Interviewer: What surface of the target does the binder cover?

Designer: A largely helical face of a Lysobacter recombinase family protein, where leucines and aromatic side chains lie among polar groups, along with neighboring loops.

Interviewer: The target sequence is: MTTPRTVATYIRTSIHSSEAVTQQIHLTNRFLRTQMGVTSSTIYCDDGYSGVSLERPSLQSLLSDVKAGRVDTIVVSAYDRLSRIHTHLLSLQMHFEQAGVALLTVTPLPHDYLENLHRAEPLAGLFDDQLPQGS

The starting 80-residue minibinder is: QKEKDFKFFLKILKKYPPELAEIVLEKLKEKDDDESKEIYKFFAFMYNKLKKIKKKNGKKEAKEFFKKFLEFFIQLFLSN

Structure prediction before any mutation:
């Protein structure tokens, strides 16, 4: 028996804008449908809140739901929707990974960079040579 | 212990892709700032998680985790 996927979409605008909110919903919904086969998600929206503080009511609700185990995937249109502060993003990603929650973004890597990642030397040798072996 | 884990991760990073290592080293040159400390914590955390995934779920799952981690880090530093 499989548990239903619990997907959260987080949306933020720095200035109140129903158009910007609608655009983020459309981008993330299209991503969910085309990349994951997901047709619904729980919307957490902080319309008109700065990205430099984590004191946003819907972000705090999302974090509470993550702590409670009600979310397994978070989607944003770009990482700067969660925060414009790099240390916050690093901390949030660590928190989500610790909770077993995936963080995804609609924004693609630049094409050339993505191709270089895929063409790089096979990762198997790196892991075999460079990770300490447990028992 | 943290320094050993970080040096190990830098060794991996330099093999794939080398420009990401340059970006990370540039950020770490800013001594005593919160960003450098948080970058170090992030790498140590992700490296320890990578080891657990490899042990529990095998090399294939560890590779997928590593790619996701790199994509996040690249997007974080390439977007700003």
């Amino acid at each position: 028996m499989t548990t239903p996927r619990t997907v959260a979409t987080y949306i933020r605008t720095s200035i109140h804008s129903s158009e910007a909110v609608t655009q983020q919903i459309h981008l993330t919904n299209r991503f969910l449908r085309t990349q994951m086969g997901v047709t619904s998600s729980t919307i957490y929206c902080d319309d008109g809140y700065s990205g430099v503080s984590l004191e946003r009511p819907s972000l705090q609700s999302l974090l509470s739901d993550v702590k409670a185990g009600r979310v397994d995937t978070i989607v944003v249109s770009a990482y700067d929707r969660l925060s414009r502060i790099h240390t916050h993003l690093l901390s949030l990603q660590m928190h989500f990974e610790q909770a077993g929650v995936a963080l995804l973004t609609v924004t693609p890597l630049p094409h050339d960079y993505l191709e270089n990642l895929h063409r790089a030397e096979p990762l198997a040798g790196l892991f075999d040579d460079q990770l300490p072996q447990g028992s | 212990q943290k320094e050993k884990d970080f040096k190990f991760f830098l060794k991996i990073l330099k093999k794939y892709p080398p420009e990401l290592a340059e970006i990370v080293l540039e950020k770490l040159k800013e001594k005593d700032d919160d960003e450098s400390k948080e970058i170090y914590k992030f790498f140590a955390f992700m490296y320890n998680k990578l080891k657990k995934i490899k042990k529990k779920n095998g090399k294939k799952e560890a590779k997928e985790f590593f790619k996701k981690f790199l994509e996040f880090f690249i997007q974080l530093f390439l977007s700003n």

How should I read the results?

Designer: Every complex is a computer model, so structures and binding outcomes alike are predicted rather than measured. Each candidate carries mutations in the binder and is compared with the current lead, initially the starting design.

Interviewer: Take Leu20→Lys, Lys49→Tyr and Phe72→Arg. What do the original residues touch?

Designer: Leu20 has no steady contact, Lys49 hydrogen-bonds to the target's Glu97 backbone, and Phe72 rests against its Tyr79, Leu89 and Gln93. The candidate is predicted to bind far worse, with no reliable placement on the target. Putting a charge into that largely hydrophobic site is one plausible cause.

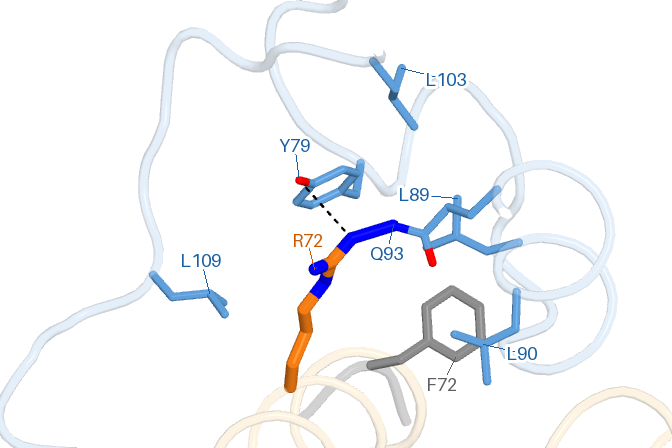
Phe72→Arg near Tyr79, Leu89 and Gln93, with the old side chain gray, the new one orange and target residues blue. Throughout, dashed lines are the polar contacts of just the one model drawn; a bond that most other predictions lack is treated as absent in the text.

Interviewer: What about Phe65→Tyr and Phe77→Tyr?

Designer: Phe65 grazes the target's Glu97, and Phe77 leans on its His86. The pair is predicted to improve binding and becomes the current lead. Tyr65 packs against Glu97 and hydrogen-bonds to it, while Tyr77 stays on His86. A hydroxyl suits an acidic neighbor, which may explain the gain, though the binder also shifts and its Lys59 loses a salt bridge to the target's Asp128.

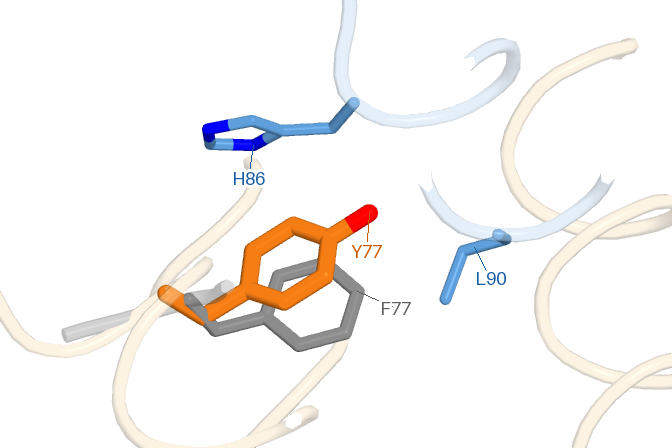
Phe77→Tyr beside the target's His86 and Leu90.

Interviewer: And Glu38→Met, Lys67→Arg and Leu78→Val?

Designer: Glu38 lies against the target's Thr87 and Leu90 and hydrogen-bonds to Ser91. Lys67 has no steady partner, and Leu78 brushes the target's Pro110. The score is about level, so the lead stays. In a shifted pose, Met38 keeps the packing without the hydrogen bond, Val78 meets the target's Tyr113, and Arg67 remains unengaged. That bond seems dispensable.

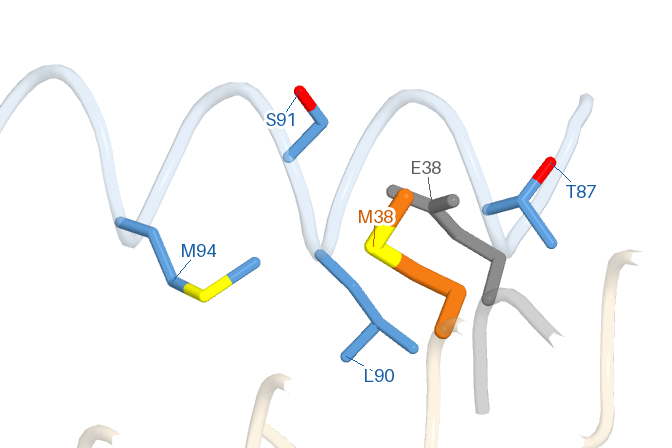
Glu38→Met with the target's Thr87, Leu90 and Ser91.

Interviewer: Suppose Glu38→Met comes with Ile12→Val?

Designer: Glu38 starts with those same contacts, and Ile12 has no steady ones. Predicted binding is essentially unchanged, and neither is kept. The binder shifts, with Val12 reaching the target's Leu126 and Met38 covering Thr87, Leu90 and Ser91. Methionine can probably replace glutamate's nonpolar stem.

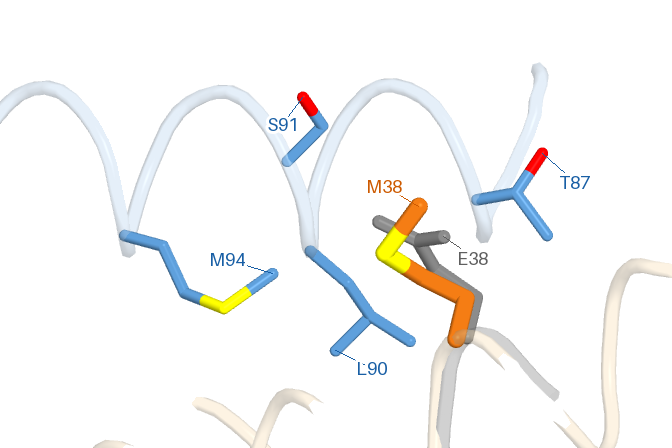
Glu38→Met near the target's Thr87, Ser91 and Met94.

Interviewer: How about Phe66→Tyr and Leu76→Glu?

Designer: Phe66 touches the target's Leu123. Leu76 nestles among its Tyr79, Leu89 and Leu90, with a backbone hydrogen bond to His86. This candidate is far inferior by the score and yields no dependable pose. Burying a carboxylate among leucines is probably costly, although the added hydroxyl could contribute.

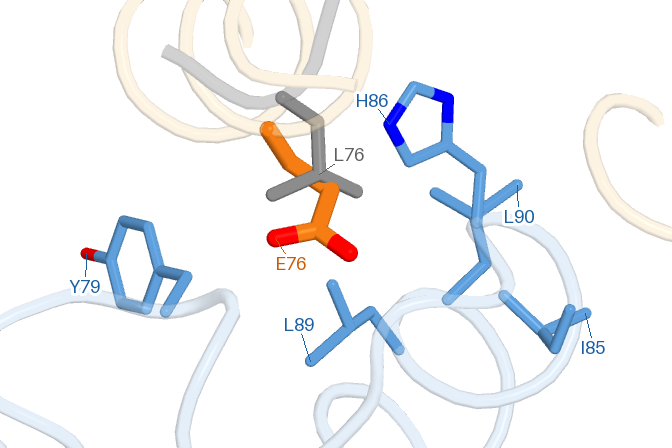
Leu76→Glu laid onto the earlier design's pose, near the target's Tyr79, His86, Leu89 and Leu90.

Interviewer: What happens with Lys49→Ile and Lys59→Arg?

Designer: Lys49 forms a salt bridge and a backbone hydrogen bond with the target's Glu97, while Lys59 lies against its Phe127. Together the mutations are predicted to impair binding severely, and the complex becomes uncertain. Isoleucine offers Glu97 no polar partner, which may matter, but the arginine's effect cannot be separated out.

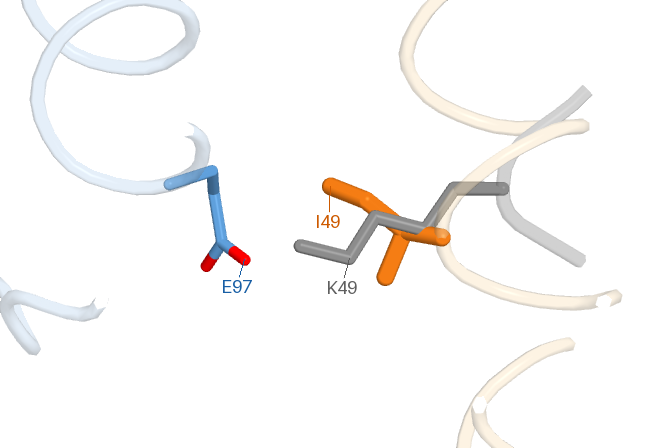
Lys49→Ile laid onto the earlier design's pose, beside the target's Glu97.

Interviewer: And Met46→Lys, Lys63→Leu and Ser79→Val?

Designer: Met46 and Ser79 lack steady contacts, and Lys63 rests on the target's Phe127. The combination is superior by the score and becomes the current lead. With a shift in pose, Lys46 hydrogen-bonds to the target's Gln93 and forms a salt bridge with Glu97. Leu63 stays on Phe127, joined by the binder's Leu50, and Val79 meets the target's Pro110 and Tyr113. Each mutation appears to match its surroundings, charge to acid and hydrocarbon to rings, so none gets sole credit.

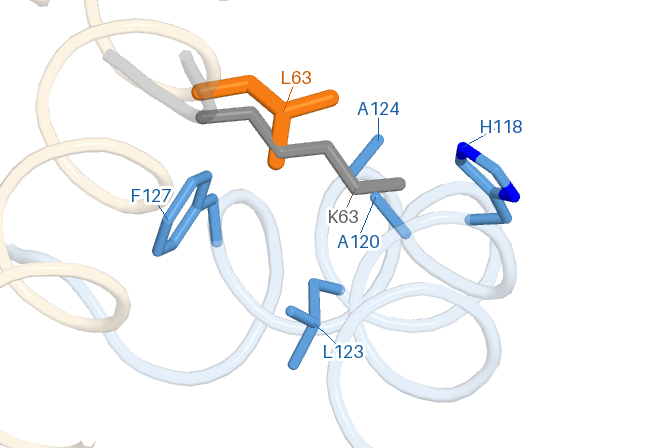
Lys63→Leu near the target's Leu123, Ala124 and Phe127.

Interviewer: What of Glu38→Lys, Phe42→His and Phe72→Tyr?

Designer: Glu38 contacts the target's Thr87, Leu90 and Ser91. Phe42 covers its Leu90, Gln93 and Met94, and Phe72 its Tyr79, Leu89 and Gln93. The prediction is for far worse binding. Lys38 retains only Thr87. Both new rings keep their neighbors and add hydrogen bonds, His42 to Gln93 and the Leu90 backbone, Tyr72 to the Leu89 backbone. Those bonds may not repay the cost of taking polar groups out of water.

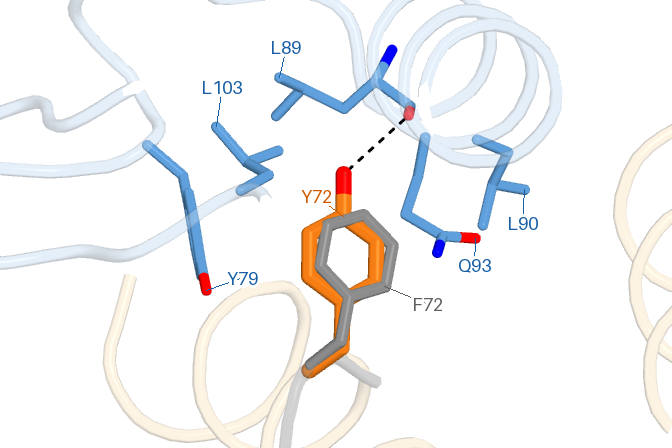
Phe72→Tyr among the target's Tyr79, Leu89 and Gln93.

Interviewer: Consider Phe45→Val, Lys46→Leu and Ile74→Val.

Designer: Phe45 spans the target's Met94, Glu97 and Gln98, Lys46 engages its Gln93 and Glu97, and Ile74 touches its Leu109 and Tyr113. By the score, this is far inferior. Val45 no longer reaches Glu97, Leu46 has no steady contact, and Val74 keeps both partners. The binder's Phe66 also leaves the target's Leu123. Lost interactions around Glu97 look the likeliest cause.

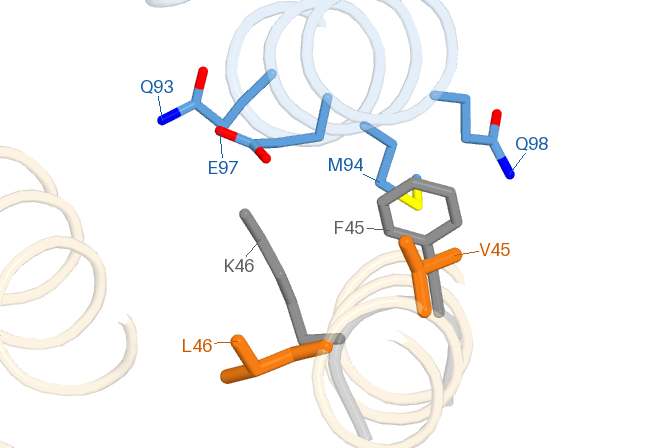
Phe45→Val and Lys46→Leu facing the target's Gln93, Met94, Glu97 and Gln98.

Interviewer: How do Ile12→Val and Lys67→Arg fare together?

Designer: In the current lead, Ile12 touches the target's Leu126, and Lys67 skims its Leu117 and Ala120. The candidate is predicted to bind about equally, so the lead holds. Val12 touches both Leu123 and Leu126, and Arg67 hydrogen-bonds to the Leu117 backbone. These additions may be too peripheral to matter.

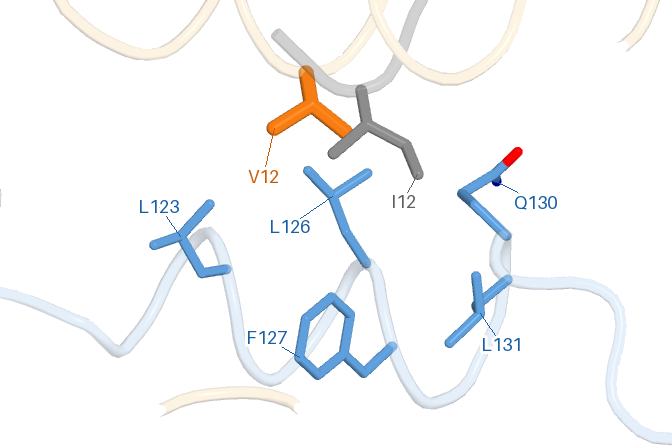
Ile12→Val near the target's Leu123 and Leu126.

Interviewer: And Lys67→Arg with Lys49→Asn?

Designer: Lys67 has those light contacts, and Lys49 its salt bridge to the target's Glu97. Again the score hardly moves, and neither is adopted. Arg67 only grazes the target's Leu117 and His118, while Asn49 hydrogen-bonds to Glu97. A neutral donor may suffice here, at least with the binder's Lys46 present.

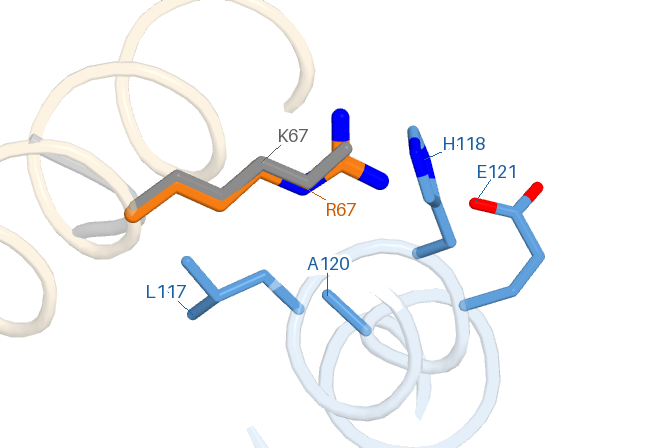
Lys67→Arg near the target's Leu117, His118 and Ala120.

Interviewer: What about Pro17→Asn and Ile74→Thr?

Designer: Pro17, in a loop, brushes the target's Asn116, and Ile74 lies on its Leu109 and Tyr113. With no real change in predicted binding, the lead remains. Asn17 is just as loosely engaged, and Thr74 keeps only Tyr113. This tolerance suggests that Ile74→Val was not the main problem earlier.

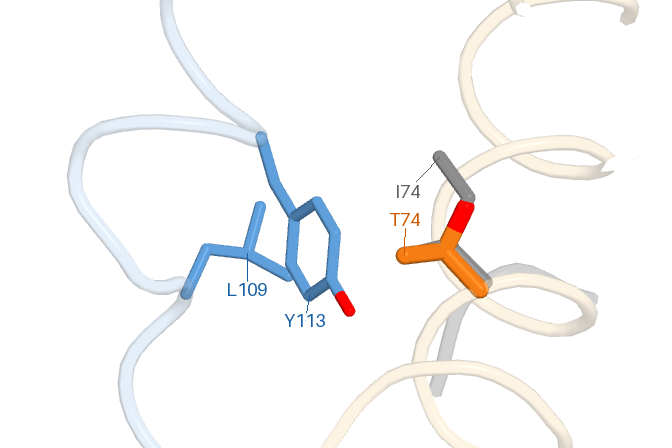
Ile74→Thr beside the target's Leu109 and Tyr113.

Interviewer: And Phe45→Tyr with Glu71→Asp?

Designer: Phe45 covers the target's Met94, Glu97 and Gln98, and Glu71 meets its Leu109. The candidate is predicted to bind worse. Both replacements keep those partners, although the binder's Lys41 leaves Met94 and its Phe72 gains the target's Leu90. The contacts offer no clear explanation.

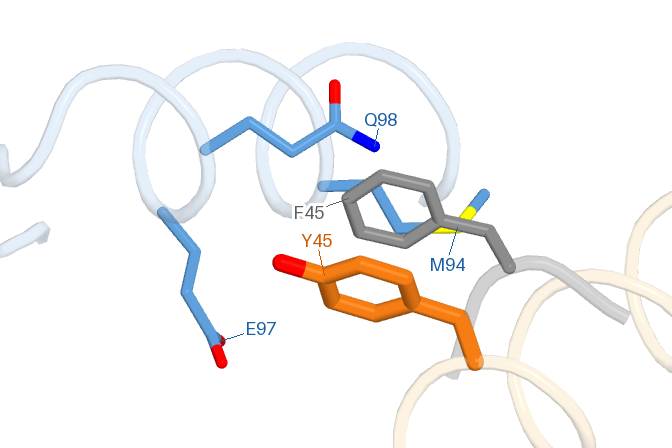
Phe45→Tyr against the target's Met94, Glu97 and Gln98.

Interviewer: What if Pro17→Asn accompanies Glu38→Met?

Designer: Pro17 just reaches the target's Asn116, while Glu38 touches its Thr87 and Leu90 and bonds to Ser91. They are predicted to leave binding much as it is, and are not carried forward. Asn17 now meets the target's Tyr113, and Met38 lies against all three of glutamate's partners, again suggesting that packing is enough there.

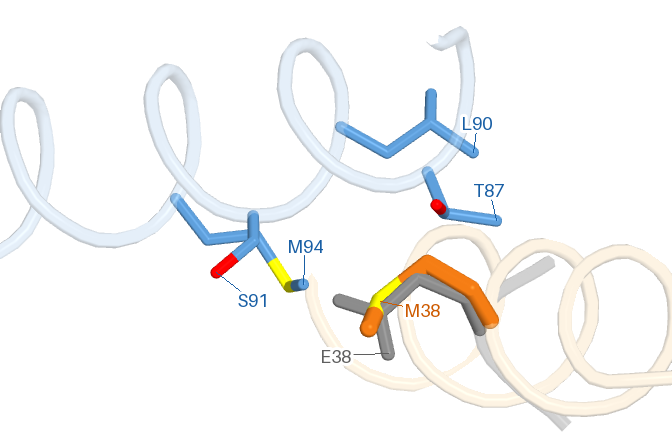
Glu38→Met alongside the target's Thr87, Leu90 and Ser91.

Interviewer: And Ile12→Val with Lys49→Asn?

Designer: Ile12 contacts the target's Leu126, and Lys49 pairs with its Glu97. The score is comparable, leaving the lead in place. Asn49 again hydrogen-bonds to Glu97, while Val12 has no steady contact. Binder position 12 apparently contributes little.

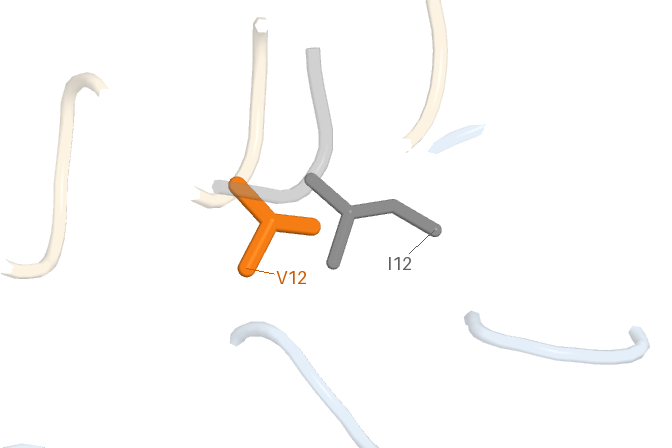
Ile12→Val with the old binder laid onto the new pose and no target residue close enough to draw.

Interviewer: What about Lys11→Leu, Phe42→Leu and Gln75→Met?

Designer: Lys11 grazes the target's Gln130, and Phe42 covers its Leu90, Gln93 and Met94. Gln75 touches the target's Tyr79 and Leu109 and hydrogen-bonds to the Thr107 backbone. This set is predicted to impair binding. Leu42 and Met75 keep their packing partners, but the hydrogen bond disappears. The pose shifts, rearranging the first helix's contacts, with Leu11 on the target's Leu117. The lost bond, the smaller side chain at 42 or the shift could be responsible.

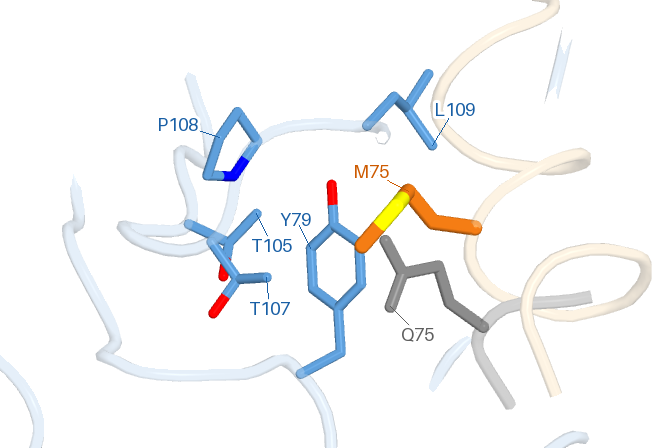
Gln75→Met near the target's Tyr79, Thr107 and Leu109.

Interviewer: How about Phe8→Val and Pro17→Arg?

Designer: Phe8 rests on the target's Gln130, and Pro17 skims its Asn116. The candidate is roughly equal by the score and is not kept. Val8 has only a faint contact with Gln130, while Arg17 settles against Asn116. Either the effects cancel or this edge of the interface matters little.

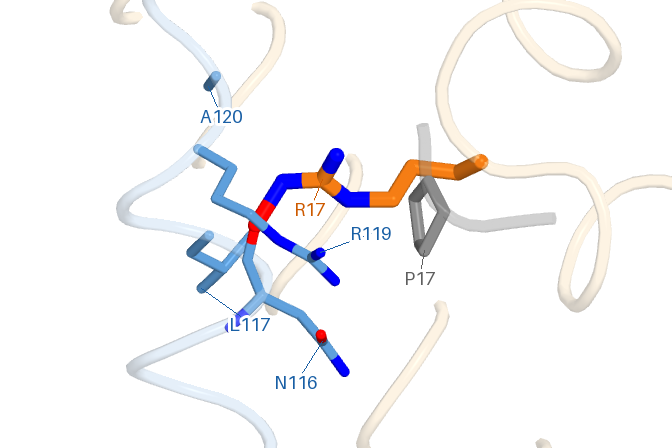
Pro17→Arg near the target's Asn116, Leu117 and Arg119.

Interviewer: And Glu38→Gln, Phe42→Lys and Tyr65→His?

Designer: Glu38 contacts the target's Thr87, Leu90 and Ser91, Phe42 its Leu90, Gln93 and Met94, and Tyr65 hydrogen-bonds to its Glu97. The candidate is predicted to bind far worse, with no trustworthy pose. A charge against Leu90 and Met94 is the main suspect, since every candidate replacing Phe42 is inferior by the score, though each carries other mutations.

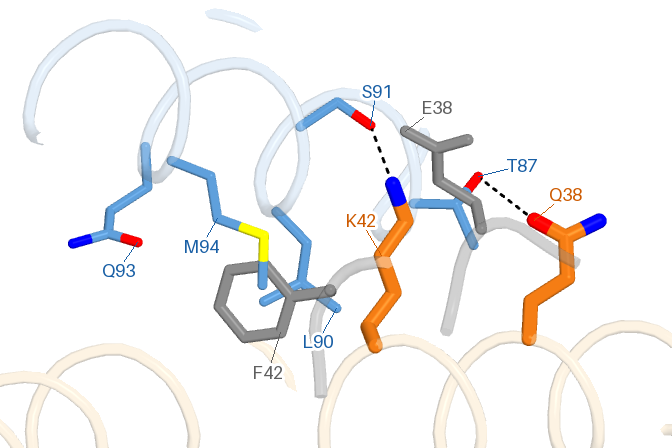
Phe42→Lys and Glu38→Gln near the target's Thr87, Leu90, Gln93 and Met94.

Interviewer: Which design comes out best overall?

Designer: The one combining Phe65→Tyr and Phe77→Tyr with Met46→Lys, Lys63→Leu and Ser79→Val. It is predicted to bind far better than the start, and its interface is modeled with confidence.

Its sequence is: QKEKDFKFFLKILKKYPPELAEIVLEKLKEKDDDESKEIYKFFAFKYNKLKKIKKKNGKKEALEYFKKFLEFFIQLYLVN

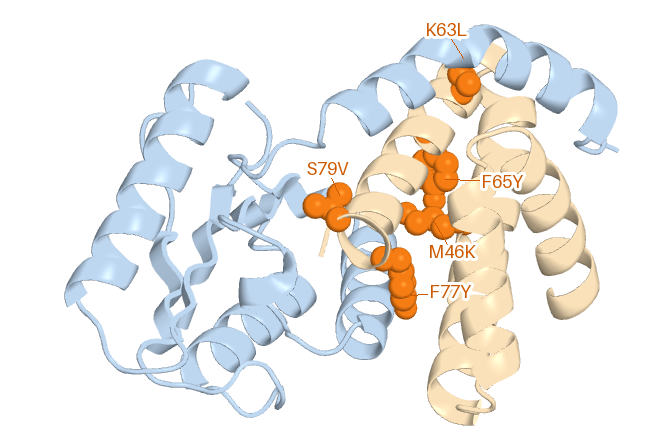
The whole final complex, with the target pale blue, the binder pale orange and side chains that differ from the start as orange spheres.

Interviewer: So what does this target want from a binder?

Designer: The predictions favor a hydrophobic center, with the binder's Phe42, Phe72 and Leu76 covering the target's Tyr79, Leu89, Leu90 and Met94, and Phe45 alongside. Around the target's Glu97 they favor cations and hydrogen-bond donors: Lys46, Tyr65, and lysine or asparagine at binder position 49.

On the flanks, the favored design puts nonpolar Leu50, Leu63 and Phe66 against the target's Phe127, Val79 against its Pro110 and Tyr113, and Tyr77 on its His86. It also retains Gln75 to bond with the target's backbone. Binder positions 8, 12, 17, 67 and 74 appear more forgiving, and 38 accepts methionine.

Since the mutations come in groups, individual blame remains an inference. Still, the predictions argue against charged or polar groups in the hydrophobic center, smaller side chains at binder positions 42 and 45, and purely nonpolar replacements for the lysines facing the target's Glu97.